# Shaping a minibinder against neurofascin

Our target was an Ig-like C2-type domain of human neurofascin, a cell adhesion protein of the nervous system.

Target sequence: PYWLDEPKNLILAPGEDGRLVCRANGNPKPTVQWMVNGEPLQSAPPNPNREVAGDTIIFRDTQISSRAVYQCNTSNEHGYLLANAFVS

Starting minibinder, 90 residues: SRYRRYLERARRIYRRIMENRDKETPENFLKNVEYLYMMLELYADEIEEAIENGENSEELIEILKKMREMMERLAEIAEEMREKIEAEAQ

Predicted structure:
């Protein structure tokens, strides 16, 4: 796989919206898995201000520190790419 | 305590990273080292805030020390790997 959009650190002011995008290409097309603070995103505590749409995590109306570290794993049968981003 | 659980999680991730060192590209290994370091920074900040807010206990101080020791080890390991990558690029 190779990067199309590598996620970057995200600094959000209170009430600000933002997003983390993780996009890669390859043959076969790679799949995206997210981790947050060391656990699979789907297993993490629910966060009503965070929405996952495949390769994108959308943050809406964050009022208090949403500090967390995210890792994106984009993989296919030939290999994988990792990228890290924190949100504060 | 939740801070003890944070430390144990970090230790499991550290062990996994080191056990898989030879199975990963240097770049992916560094990304996992970086990820754990960033997690430990977050955890340490939370513990420091708890201590400042009056939760100053021997356990919290011990956990913070162990997290900082792990962070120091991760930084050393990352620097060693970056030097290896640089040498191979010459």
């Amino acid at each position: 796989p190779y990067w199309l959009d590598e996620p970057k650190n995200l600094i959000l002011a209170p009430g600000e919206d933002g997003r983390l995008v993780c996009r890669a290409n390859g043959n076969p097309k790679p799949t995206v898995q997210w981790m947050v603070n060391g656990e699979p995103l789907q297993s993490a505590p629910p966060n009503p201000n965070r929405e996952v749409a495949g390769d994108t995590i959308i943050f809406r109306d964050t009022q208090i520190s949403s500090r967390a570290v995210y890792q994106c794993n984009t993989s296919n049968e030939h290999g994988y790419l990792l990228a890290n981003a924190f949100v504060s | 305590s939740r801070y003890r659980r944070y430390l144990e999680r970090a230790r499991r991730i550290y062990r996994r990273i080191m056990e898989n060192r030879d199975k990963e590209t240097p770049e992916n290994f560094l990304k996992n080292v970086e990820y754990l370091y960033m997690m430990l920074e977050l955890y340490a900040d939370e513990i420091e805030e708890a201590i400042e807010n009056g939760e100053n206990s021997e356990e919290l101080i011990e956990i913070l020390k162990k997290m900082r020791e792990m962070m120091e080890r991760l930084a050393e390991i990352a620097e060693e790997m970056r030097e290896k990558i640089e040498a191979e690029a010459q």

The site was a strand surface that included the target's M35, V69, Q71 and Y80, along with L82, N84 and F86, bordered by loop residues N37, G38, E39 and R67. The binder faced it mainly with its second helix.

Every structure and every verdict on binding was computed, not measured. Each mutant carried two binder mutations and was compared with the running best.

## N32R/M39V

This mutant came out far ahead of the start in the prediction. Binder position 32 exchanged a hydrogen bond to the target's Q71 for packing against L82. The smaller valine kept methionine's contacts with target N37, G38 and V69, while binder Y35 gained the target's M35. The helix may have fitted more snugly, though neither mutation could be credited alone. Both were carried forward in the new running best.

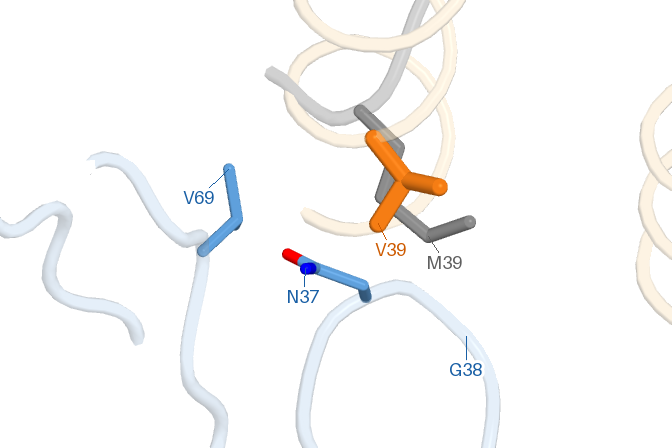
M39V beside target N37, G38 and V69, with the old side chain gray, the new one orange and target residues blue. Dashes in these pictures mark polar contacts in a single prediction; the text counts only contacts that most of the models share.

## R32Q/M67I

The prediction put this pair behind. Glutamine still lay against target L82 and restored the bond to Q71, but binder Y35 lost target M35 and its bond to the N37 backbone. Binder position 67, in the third helix, had no lasting target contact either way. Regaining the Q71 bond was evidently not enough.

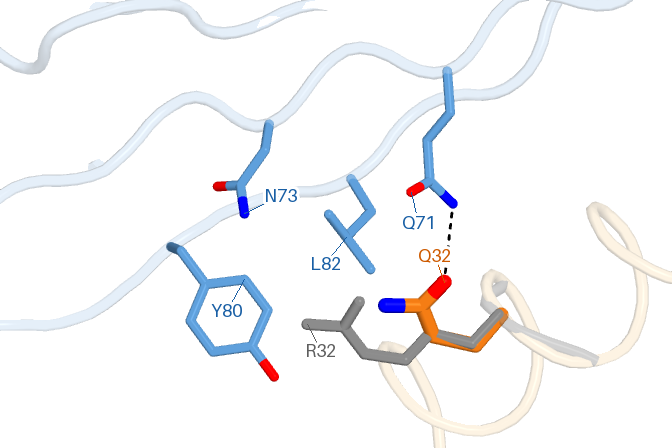
R32Q with target Q71, Y80 and L82.

## E24N/V39I

Here the mutant fell behind. In the binder's loop, asparagine kept the hydrogen bond to target Y80 but no longer packed against it. Isoleucine retained target N37 and V69 but lost G38, and binder Y43 lost its bond to the N37 backbone. The extra carbon may have shifted the helix.

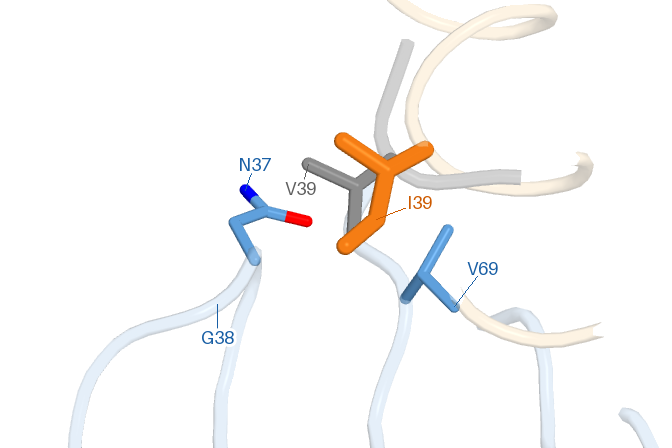
V39I with target N37, G38 and V69.

## E34R/Y43K

These mutations also came out behind. Binder position 34 only grazed target N84 with either charge. At 43, tyrosine's bond to the target's N37 backbone gave way to a glancing lysine contact, suggesting that a flexible, charged chain replaced the ring poorly.

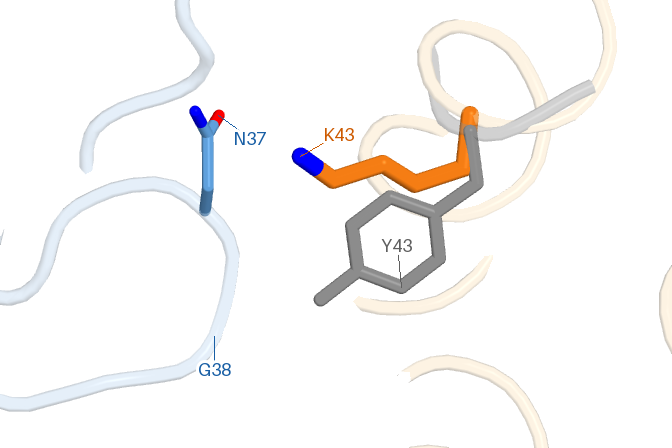
Y43K with target N37 and G38.

## R9Q/D45W

This mutant landed far behind in the prediction. Binder R9, in the first helix, had formed a salt bridge with target E39, and binder D45 another with target R67. Glutamine offered only a bond to the G38 backbone, and tryptophan found no stable partner. Losing both charge pairs probably contributed.

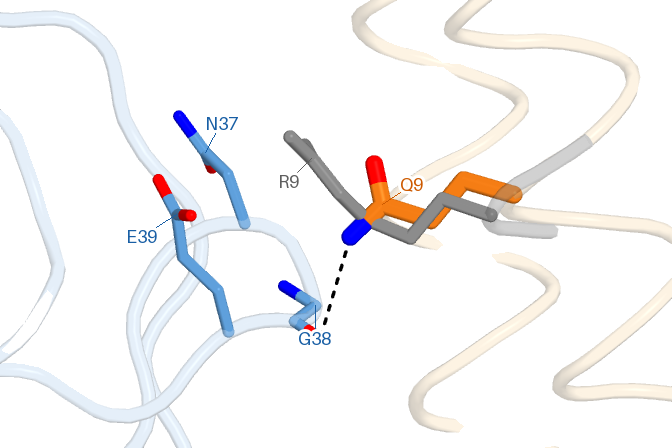
R9Q with target N37, G38 and E39.

## R32E/L42V

The prediction left this pair roughly level, so the running best stayed. Glutamate packed against target L82 as arginine had, hinting that positive charge was dispensable there. Binder L42 had rested on target R67, A68 and V69, whereas the shorter valine only brushed the surface. The contacts did not explain why that cost so little.

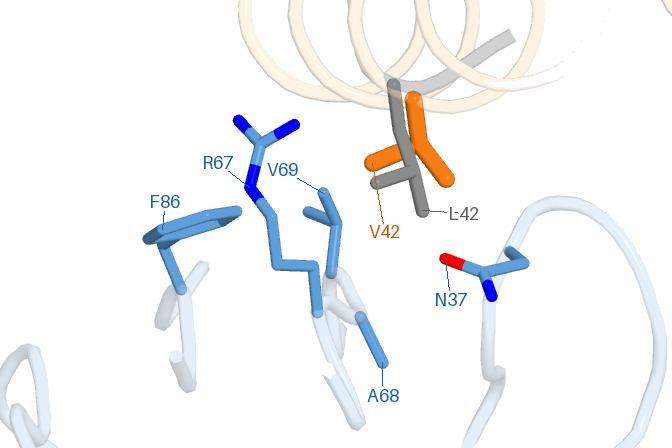
L42V with target R67, A68, V69 and F86.

## N28F/Y43S

This combination dropped far behind. Phenylalanine lay against target Y80, as asparagine already had, so the larger side chain won no new partner. Serine at binder position 43 lost its hold on target N37, plausibly because it was too short.

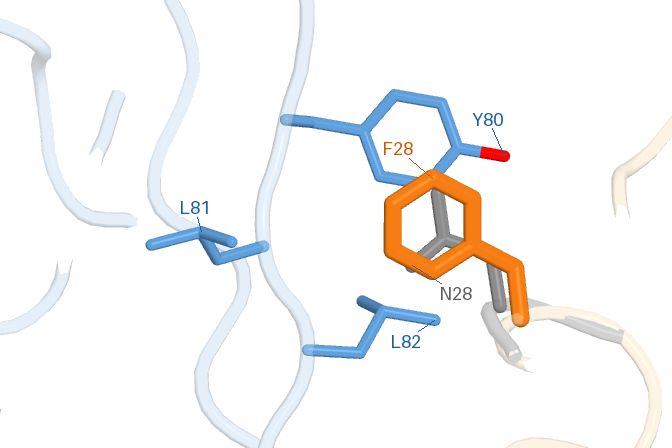
N28F with target Y80, L81 and L82.

## R9T/E49F

In the prediction, this mutant trailed the running best. Threonine gave up arginine's packing on target G38 and its salt bridge with E39. Binder position 49 held no persistent contact before or after, making the lost arginine the more visible explanation.

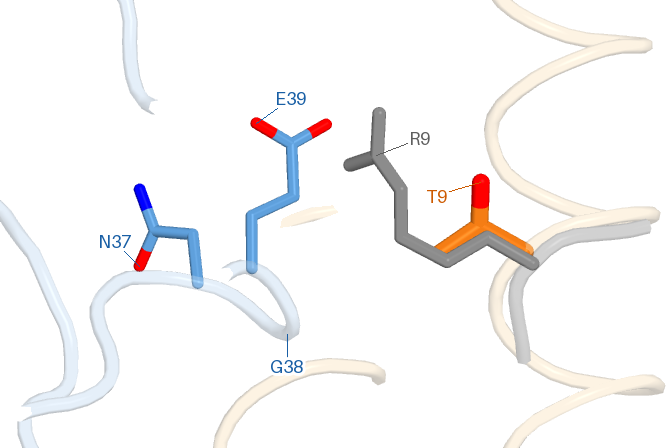
R9T with target N37, G38 and E39.

## V39A/E49L

Again the result came out behind. Valine had covered target N37, G38 and V69, but alanine scarcely reached V69, and binder M38 lost target F86. Leucine at 49 engaged nothing consistently. Alanine probably left this spot underfilled.

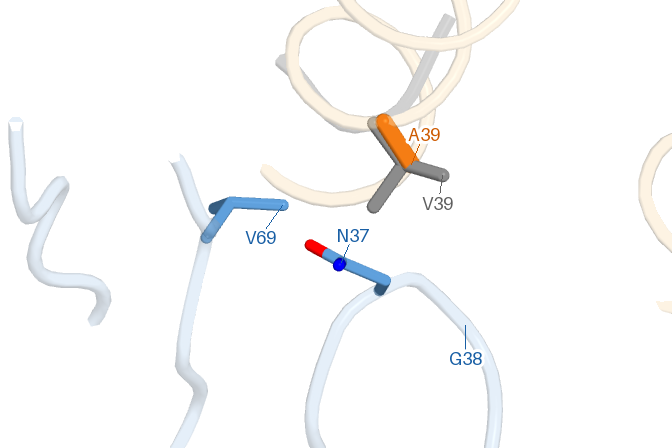
V39A with target N37, G38 and V69.

## Y43F/E46L

This mutant moved ahead in the prediction. Phenylalanine replaced tyrosine's hydrogen bond with packing against target N37, and leucine lightly touched target R67, where glutamate had made no regular contact. Binder R9 and Y35 gained bonds to the backbones of target N37 and V69, respectively, and binder M38 reached A85, although binder D45 lost its salt bridge. A more nonpolar edge may have seated the helix better. Both mutations joined the running best.

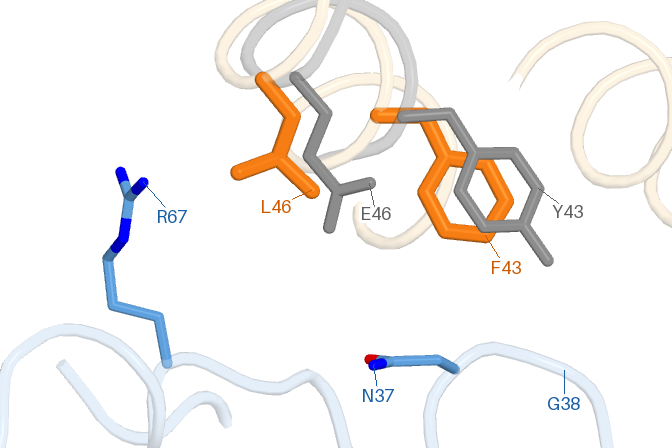
Y43F/E46L with target N37, G38 and R67.

## V39I/F43K

Against the updated running best, this pair finished far behind. Isoleucine kept valine's contacts with target N37 and V69, but lysine hardly met N37, where the ring had packed. Binder R9 also lost target N37 and G38. Each mutation had already appeared in a mutant that fell behind, so either could have contributed.

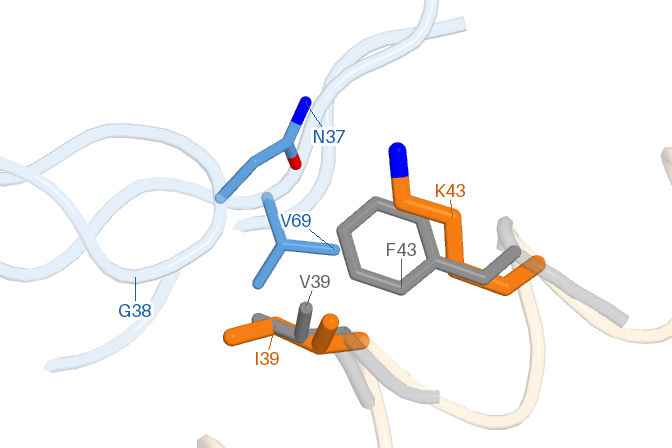
V39I/F43K with target N37, G38 and V69.

## R9E/M38E

The prediction placed this mutant far behind, with no reliable binding arrangement and so no new contacts to read. In the earlier pose, glutamate at 9 would have faced the target's like-charged E39. Glutamate at 38 would have put charge where methionine covered target V69, N84, A85 and F86. Both were plausible penalties.

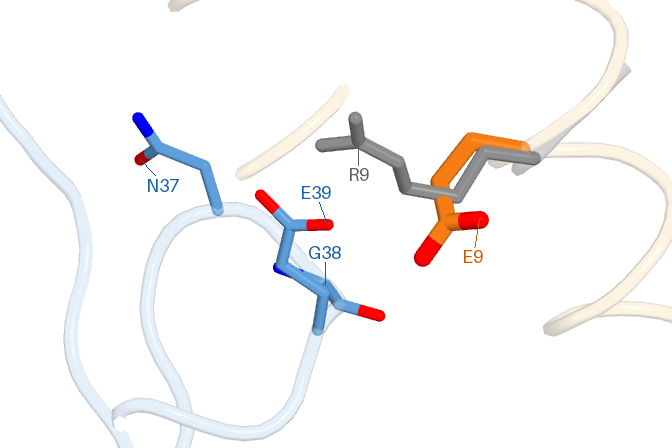
R9E laid onto the earlier design's pose, with target N37, G38 and E39.

## M38D/V39D

These aspartates came out far behind too, and the complex could not be modelled with confidence. Binder M38 and V39 had both packed on target V69. Burying neighboring charges against that nonpolar side chain would likely have meant shedding water with little in return.

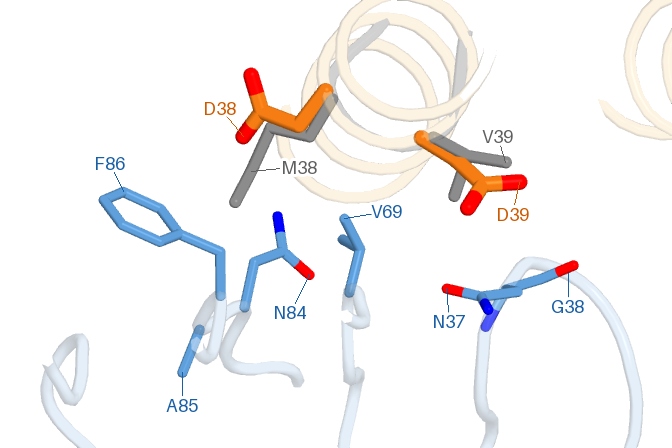
M38D/V39D laid onto the earlier design's pose, with target V69, N84, A85 and F86.

## I13M/Y35F

This mutant came out about even and was not kept. Methionine touched target G38 just as isoleucine had. Phenylalanine preserved the ring's packing on target M35, G38, V69, Y70, Q71 and N84, while losing tyrosine's bonds to the target backbone. The ring therefore seemed to matter more than its hydroxyl.

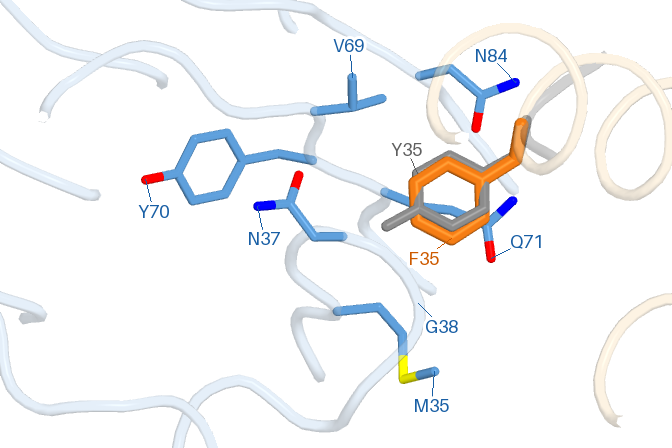
Y35F with target M35, G38, V69, Y70, Q71 and N84.

## R9Y/N28Q

The prediction sent this pair far behind. Tyrosine packed on target G38 and E39 and bonded to the G38 backbone, but arginine's salt bridge and N37 bond disappeared. Glutamine added hydrogen bonds to target Y80. Those additions apparently could not offset losing arginine, though glutamine might itself have been costly.

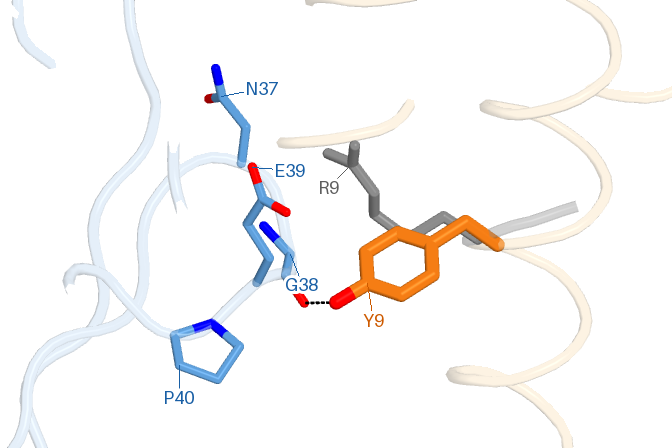
R9Y with target N37, G38 and E39.

## E24L/M38F

This mutant ended up behind. Leucine gave up glutamate's hydrogen bond to target Y80. Phenylalanine kept target V69 but lost N84, A85 and F86, suggesting that a rigid ring followed this surface less well than flexible methionine.

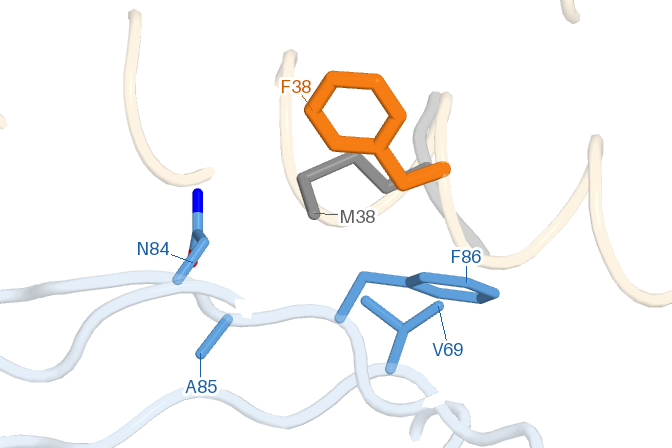
M38F with target V69, N84, A85 and F86.

## The resulting design

The overall best was N32R/M39V/Y43F/E46L, which came out far ahead of the start and had a confidently predicted interface.

Final sequence: SRYRRYLERARRIYRRIMENRDKETPENFLKRVEYLYMVLELFADLIEEAIENGENSEELIEILKKMREMMERLAEIAEEMREKIEAEAQ

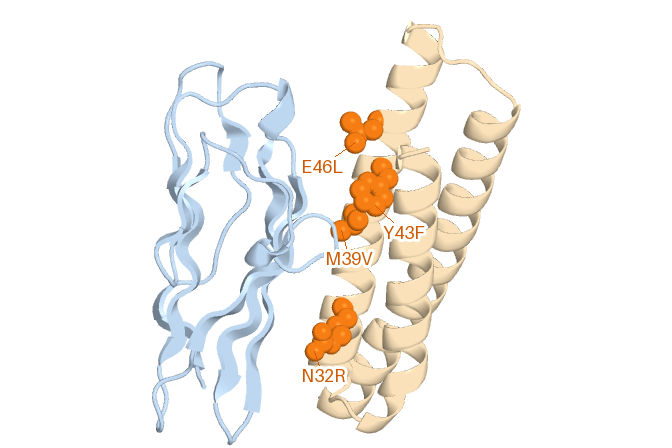
The whole final complex, with the target pale blue, the binder pale orange and side chains that differ from the start as orange spheres.

## What this target wanted

Because mutations came in pairs, each preference remained an inference. At the center, the predictions favored an aromatic ring at binder position 35, flexible methionine at 38 and compact valine at 39, all meeting target V69. Beside target N37 they favored a ring at 43, with phenylalanine there and leucine at 46 doing best as a pair.

Around that core, they favored binder R9 opposite target E39, and every mutant replacing it fell behind. Binder E24 and N28 held target Y80, while K31 and R32 lay on L82. Binder L42 and E49 met target R67 through packing and a salt bridge, though positions 32 and 42 showed some tolerance.

The predictions argued against acidic residues at 38 and 39, a ring at 38, alanine or isoleucine at 39, and lysine or serine at 43. Overall, they favored well-fitted nonpolar packing over simply adding bulk or hydrogen bonds.